Designing a Nanobody Against a Peptidase S24/S26 Domain

An arginine on a strand of the target, a Peptidase S24/S26A/S26B/S26C domain-containing protein, meets all three binding loops (CDRs) of the starting nanobody. Every structure and outcome here is computed, and none has been measured.

Target: MKLDNFTFSELVAARVAELGGKVSVIEKQHGLKPDAIRNVIRSPEGAGPTLTRAKEICEALELDFYIGAKRPPEPSMPRSSHEKVQLLSDFAFVERFDVSLSAGPGANGDNARKLSPVSFRRDWLSEKGLLPDKCVVCSVGGNSMEPLLFEGDLVLLDRRQADLRDGQIYGVVDIEGDTRIKRIELIENGLLLRSENPDCPTELRQGEDANRVRIIGSLAWSGHSHDARKQKPRPAKHSRPMFKHNWI

Starting nanobody: QVQLVESGGGLVQAGGSLRLSCAASGRISGNYEMGWFRQAQGKEREFVATILWGNGRKYYTNSVKGRFTISRDDATNTVYLQMNSLKPEDTAIYYCAATDIFSAGPPYGRFDGAYWGQGTQVTVSS

In silico complex, binder last:
Amino acid sequence: MKLDNFTFSELVAARVAELGGKVSVIEKQHGLKPDAIRNVIRSPEGAGPTLTRAKEICEALELDFYIGAKRPPEPSMPRSSHEKVQLLSDFAFVERFDVSLSAGPGANGDNARKLSPVSFRRDWLSEKGLLPDKCVVCSVGGNSMEPLLFEGDLVLLDRRQADLRDGQIYGVVDIEGDTRIKRIELIENGLLLRSENPDCPTELRQGEDANRVRIIGSLAWSGHSHDARKQKPRPAKHSRPMFKHNWI
Amino acid sequence: QVQLVESGGGLVQAGGSLRLSCAASGRISGNYEMGWFRQAQGKEREFVATILWGNGRKYYTNSVKGRFTISRDDATNTVYLQMNSLKPEDTAIYYCAATDIFSAGPPYGRFDGAYWGQGTQVTVSS
Repeated sequence: MKLDNFTFSELVAARVAELGGKVSVIEKQHGLKPDAIRNVIRSPEGAGPTLTRAKEICEALELDFYIGAKRPPEPSMPRSSHEKVQLLSDFAFVERFDVSLSAGPGANGDNARKLSPVSFRRDWLSEKGLLPDKCVVCSVGGNSMEPLLFEGDLVLLDRRQADLRDGQIYGVVDIEGDTRIKRIELIENGLLLRSENPDCPTELRQGEDANRVRIIGSLAWSGHSHDARKQKPRPAKHSRPMFKHNWI
Repeated sequence: QVQLVESGGGLVQAGGSLRLSCAASGRISGNYEMGWFRQAQGKEREFVATILWGNGRKYYTNSVKGRFTISRDDATNTVYLQMNSLKPEDTAIYYCAATDIFSAGPPYGRFDGAYWGQGTQVTVSS
């Protein structure tokens, strides 16, 4: 099916009919301008909405919005080269850094911590409202964010969070150059870097030290790898050692 | 490899203004921090103002807040430093710098893996 303004108008009208609600209610509930959806329905032969408005309309109507390599028609498609192109178009790559390595100046300006990128499905990123070129993947170091995040976890940071929001979790580059994941609280003359682990102290950055903390982005997703071959059997349900930690 | 070309320095009386510019060769990655450092005679190089390219966040040393404004033009990969209400204490060589934020060392004070411009003299007379 050729996608143009006429076919987009038809898809939107059909989707509104499926949902069964009033267009004005859908527009208000999703923060669209008045008549944003209605104008698409009424004007199939016009210039159409901007890409941004088309995306917003699709999100409000729970439609996929896809821009990428041509997808094969279901069974008549030659499989070898077209399937390969379609698979690549379904994924976006996000830069990744391994911040657990001892950092040093890279030769010729390259960063020795840079790793192969991590791929994410474009539809998943779009569902989360994330842009792949505005994100970065880092690893978690240490135990300060336990039990939310464990050492070696991957975190996806959204760099578009230009304004720092009190109480949210961010990736930062701290005053000694370490990349850290912390909950940030704003105070009058600085930042508090809070740990999720109660054994890890809150750290204060004031004055010029606050000017040295770089906010990379907000935590959008994390991934934890499990290796059953390294897991130890847990003790019996009512068996406790004489000494143990009651937290983690 | 990034090359940095600076312009805009000069001599100005106290209370005056100058605007520095620095153009980078090629596209700046979102992981880069780009901006301005300065070194007064007999002193260590110090952070002035930078932009973190990926999110546009601006950072200033406290002595210039309210007087200096950093800005950028993404299309030309250029940063600008508008310096108002200049004081004799602002006299220094001003360096444009760009570095990957994940590089080793502190973001300020040391930029061992950074790209640096040649520097431009700013002199503020009484």

That arginine, Arg214, is surrounded by the binder's Glu33, Thr50, Tyr59, Ile101 and Tyr108. Numbering is sequential along each chain, and edited residues always belong to the binder.

The first design changes glycine 30 to serine, leucine 52 to aspartate and proline 106 to glycine. Gly30's backbone hydrogen-bonds to target Arg159, while the others only graze the surface. Predicted affinity rises, making this the parent sequence for further edits. Asp52 forms a salt bridge with Arg159, which may outweigh hydrogen bonds lost elsewhere, though no edit is isolated.

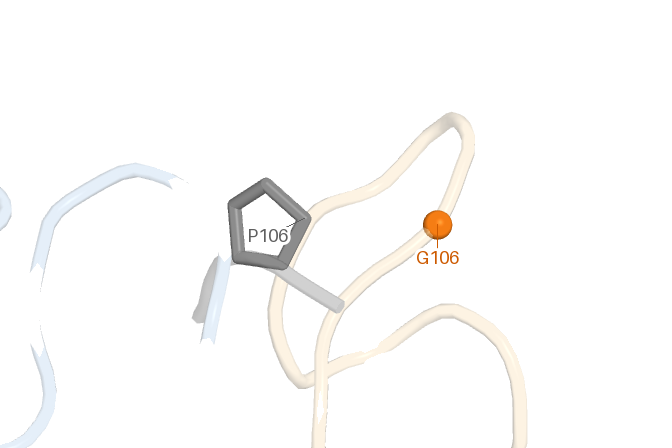
Proline 106 to glycine is overlaid on the new pose, old side chain gray and new orange, with no target residue (otherwise blue) close enough to draw. In every panel, a dashed line is a polar contact in that particular model; the description keeps to bonds found in a majority of the models.

Next come asparagine 31 to glutamine, arginine 57 to leucine and arginine 110 to histidine. On the target, Asn31 touches Glu95 and Phe97, Arg57 touches Ala162 and Ile215, and Arg110 touches Val173 and Gly177. Predicted affinity falls. Gln31 gains contacts in a shifted pose, but leucine cannot keep arginine's hydrogen bond to the Ala162 backbone, one plausible cost.

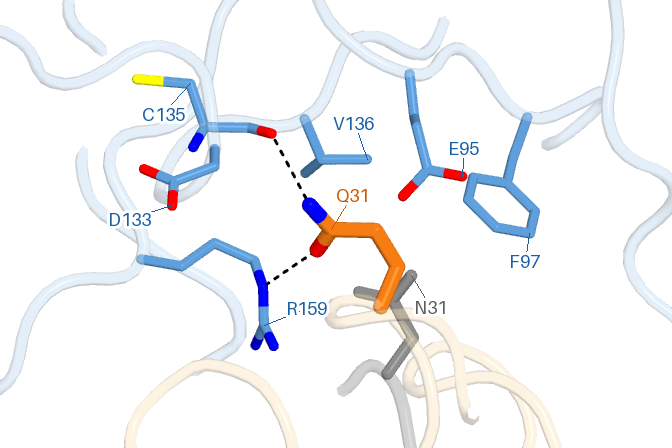
Asparagine 31 to glutamine appears with target Glu95, Phe97, Cys135 and Arg159.

Changing glycine 106 to glutamate alters a CDR3 residue that skims target Asn108 and Glu176. Predicted affinity holds about level, so the parent sequence stays. A new salt bridge to target Arg212 may be offset by hydrogen bonds lost from binder Thr50 and Tyr59 as the pose moves.

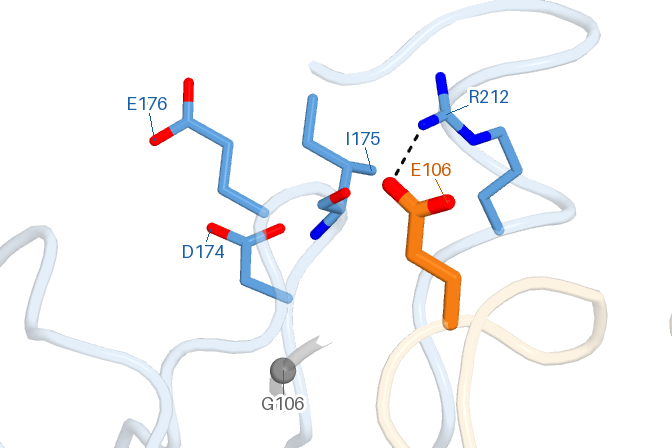
Glycine 106 to glutamate is overlaid beside target Glu176 and Arg212.

The edit of lysine 58 to threonine concerns a CDR2 residue without lasting target contact. Predicted affinity rises, and the edit is kept. Thr58 has no steady partner either, so contacts do not explain the gain.

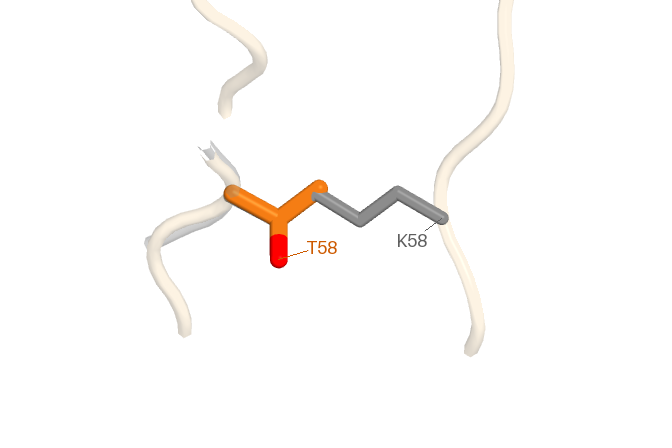
Lysine 58 to threonine appears with no target residue in range.

Another design combines glutamate 33 to glutamine, glycine 56 to aspartate and phenylalanine 102 to valine. Glu33 pairs with target Arg214, Gly56 brushes target Gln161, and Phe102 rests against a hydrophobic target patch including Phe97, Val99 and Ile216. The result is a fall in predicted affinity. Neutral Gln33 loses the salt bridge and the smaller Val102 reaches less of the patch; either could be responsible.

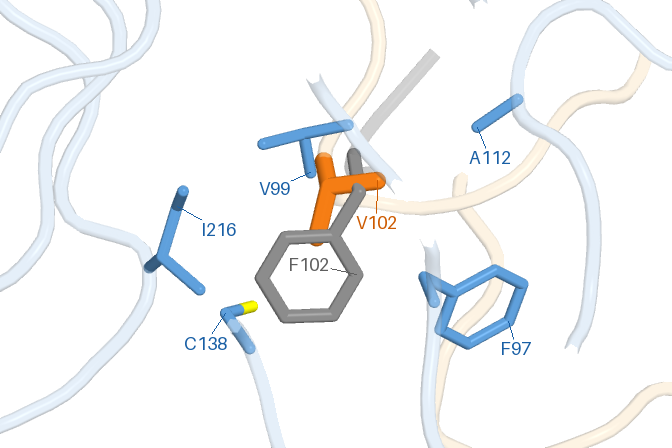
Phenylalanine 102 to valine is overlaid beside target Phe97, Val99 and Ile216.

Within CDR3, threonine 99 to isoleucine accompanies proline 107 to glycine and arginine 110 to serine. Thr99 and Pro107 make only glancing contact, while Arg110 lies against target Val173 and Arg214. Predicted affinity rises, and all three enter the parent sequence. Ser110 leaves the interface, and binder Asp100 and Ser103 engage target Arg113 in an adjusted pose. Relief of repulsion between Arg110 and Arg214 may contribute, as may a more flexible loop.

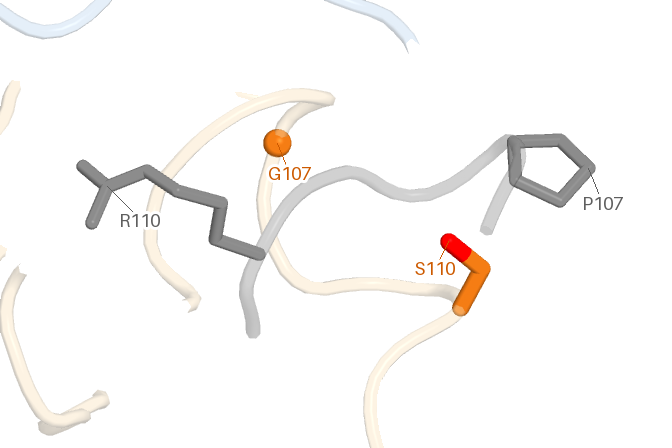
Arginine 110 to serine and proline 107 to glycine are overlaid, with no target residue in range.

Asparagine 31 to glutamine returns with tyrosine 59 to tryptophan and aspartate 112 to serine. Asn31 hydrogen-bonds to target Glu95, Tyr59 holds target Arg214 and the Ile215 backbone, and Asp112 grazes target Ala103. Predicted affinity falls sharply. Gln31 trades Glu95 for target Ala112, and Trp59 makes only faint contact, suggesting that a larger ring without the hydroxyl fits poorly.

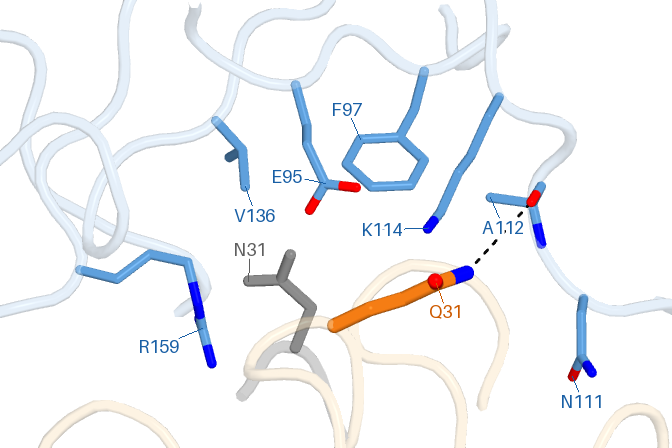
Asparagine 31 to glutamine appears with target Glu95, Phe97 and Ala112.

The next edits are glycine 54 to glutamate, arginine 57 to alanine and glycine 107 to glutamine. Gly54's backbone bonds to target Lys134, Arg57 bonds to the target backbone at Gln161 and Ala162, and Gly107 skims target Arg212. A large fall in predicted affinity follows. No reliable pose emerges, so the loss of Arg57's bonds is only a candidate explanation.

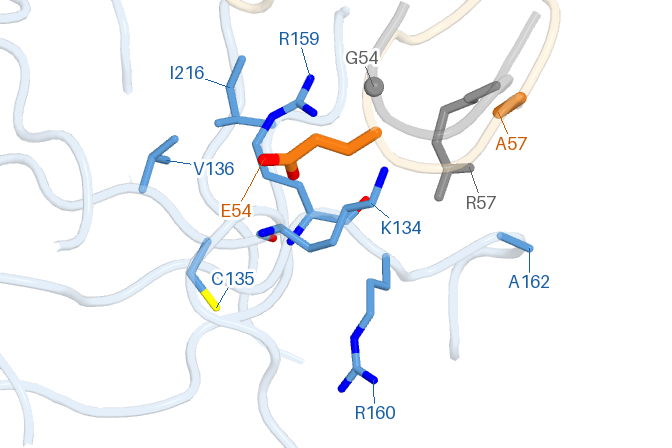
Arginine 57 to alanine and glycine 54 to glutamate are laid onto the parent pose near target Lys134 and Ala162.

Arginine 57 to isoleucine comes with glycine 106 to asparagine and glycine 107 to proline. Arg57 holds the same backbone, while both glycines adjoin target Arg212, Gly106 through a hydrogen bond. Predicted affinity falls steeply. Ile57 touches target Gln161 and Ala162 without bonding, and Asn106 loses Arg212, so both loops may be less well anchored.

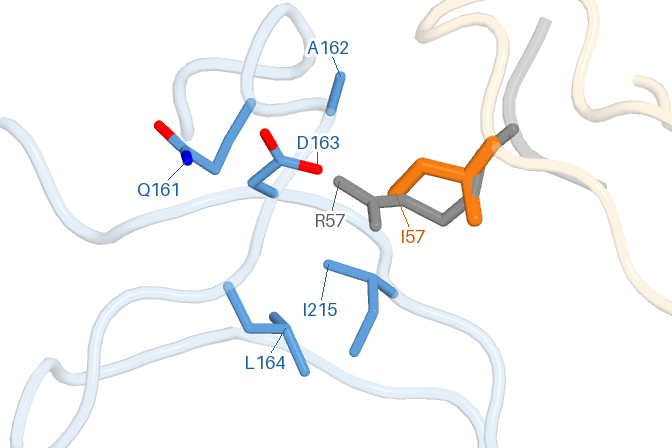
Arginine 57 to isoleucine appears with target Gln161, Ala162 and Ile215.

Isoleucine 101 to valine joins phenylalanine 102 to tyrosine and glycine 106 to arginine. Ile101 leans on target Arg159 and Ile216, Phe102 covers the hydrophobic patch, and Gly106 bonds to target Arg212. Predicted affinity falls far below that of the parent sequence. The binder cannot be placed confidently; disturbed packing or repulsion from Arg212 might be the cause.

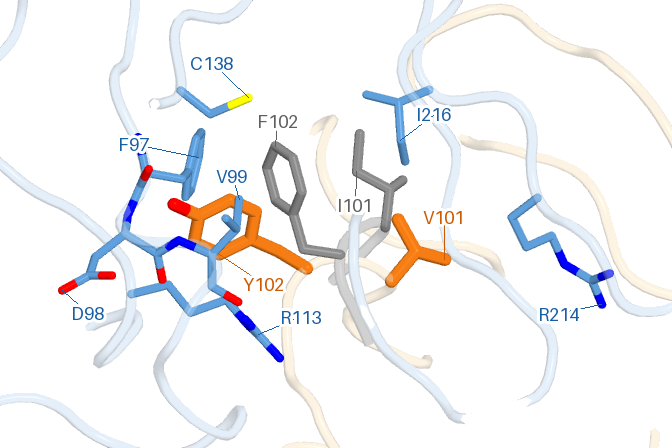
Phenylalanine 102 to tyrosine and isoleucine 101 to valine are laid onto the parent pose near target Phe97 and Ile216.

Another design brings tyrosine 32 to tryptophan, aspartate 100 to glutamate and isoleucine 101 to aspartate. Tyr32 brushes target Asn111, Asp100 pairs with target Arg113, and Ile101 contacts target Ile216. Predicted affinity falls heavily, and the pose is uncertain. Placing a charge against nonpolar Ile216 could be costly, because it must shed water.

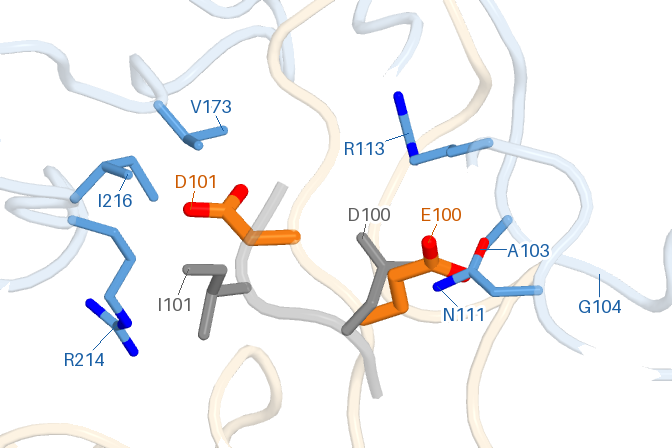
Isoleucine 101 to aspartate and aspartate 100 to glutamate are laid onto the parent pose near target Arg113 and Ile216.

Serine 103 to histidine is tried with phenylalanine 111 to tryptophan and aspartate 112 to asparagine. Ser103 hydrogen-bonds to target Arg113; the others make little or no contact. Predicted affinity is essentially unchanged, and the edits are dropped. His103 meets target Asn111 and Ala112, and Trp111 meets target Asp110, perhaps compensating for lost Arg113 contacts.

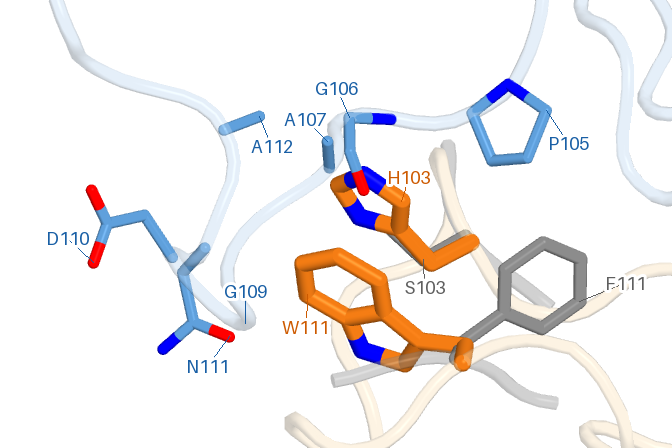
Serine 103 to histidine and phenylalanine 111 to tryptophan appear with target Asp110, Asn111 and Ala112.

In CDR2, glycine 54 to tryptophan, asparagine 55 to threonine and tyrosine 59 to aspartate replace hydrogen-bond partners of target Lys134, Arg159 and Ile215, respectively. Predicted affinity falls greatly. Without a trustworthy pose, crowding at binder position 54 and loss of the Tyr59 ring remain conjectures.

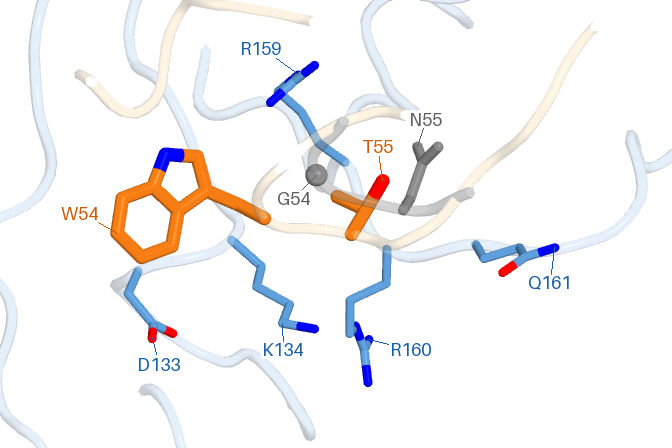
Glycine 54 to tryptophan and asparagine 55 to threonine appear with target Lys134 and Arg159.

In CDR1, the edits are serine 30 to tyrosine, asparagine 31 to glycine and tyrosine 32 to threonine. Ser30's backbone bonds to target Arg159, Asn31 engages target Glu95 and Phe97, and Tyr32 grazes target Asn111. There is a steep fall in predicted affinity. Tyr30 keeps its bond and reaches target Lys134, but Gly31 loses both partners, possibly unsettling the pose.

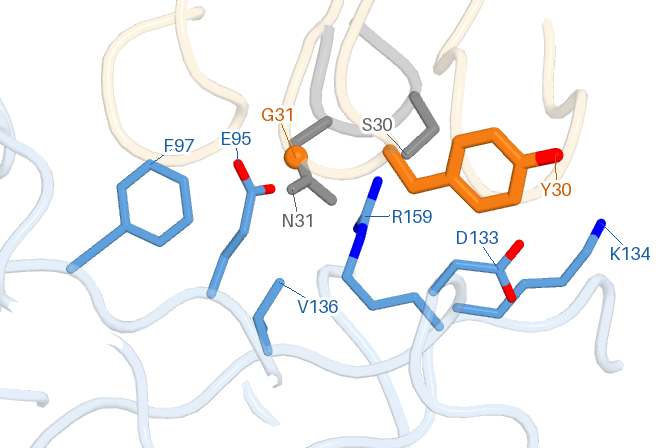
Serine 30 to tyrosine and asparagine 31 to glycine appear with target Glu95, Phe97 and Lys134.

Arginine 57 to histidine, made alone, replaces the side chain that bonds to target Gln161 and Ala162 and rests on Ile215. Predicted affinity falls sharply. His57 scarcely reaches Ala162, and binder Thr50 loses target Arg214 as the pose moves. Arginine's length and hydrogen-bond donors probably matter together, consistent with the leucine, alanine and isoleucine designs.

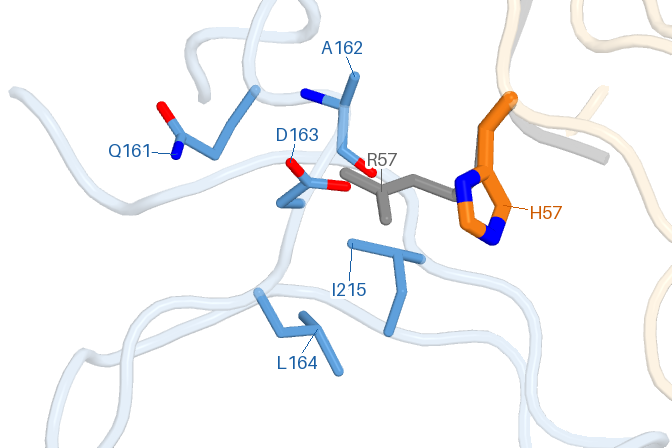
Arginine 57 to histidine appears with target Gln161, Ala162 and Ile215.

The best design carries Ser30, Asp52, Thr58, Ile99, Gly106, Gly107 and Ser110. Its interface is confidently modelled, and its predicted affinity is far above that of the start.

Best design: QVQLVESGGGLVQAGGSLRLSCAASGRISSNYEMGWFRQAQGKEREFVATIDWGNGRTYYTNSVKGRFTISRDDATNTVYLQMNSLKPEDTAIYYCAAIDIFSAGGGYGSFDGAYWGQGTQVTVSS

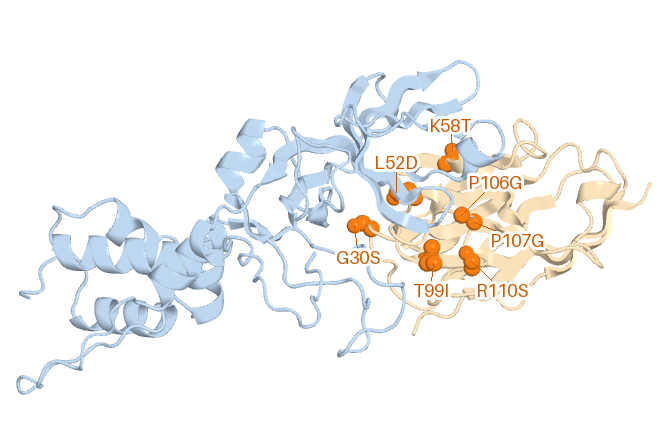
The final complex shows the target in pale blue and the binder in pale orange, with changed side chains as orange spheres.

The predictions favor a binder that complements the target's arginines: Glu33 for Arg214, Asp52 for Arg159 and, less critically, Asp100 for Arg113. The clearest preference is for binder Arg57, a long donor reaching the target backbone. Combined edits suggest keeping hydrophobic Ile101 and Phe102 around target Ile216, aromatic Tyr59 against target Arg214, polar Asn31 beside target Glu95, and glycines at binder positions 54 and 107. They disfavor shortening Arg57 and, more tentatively, adding polarity over the hydrophobic patch or positive charge beside target Arg212 and Arg214.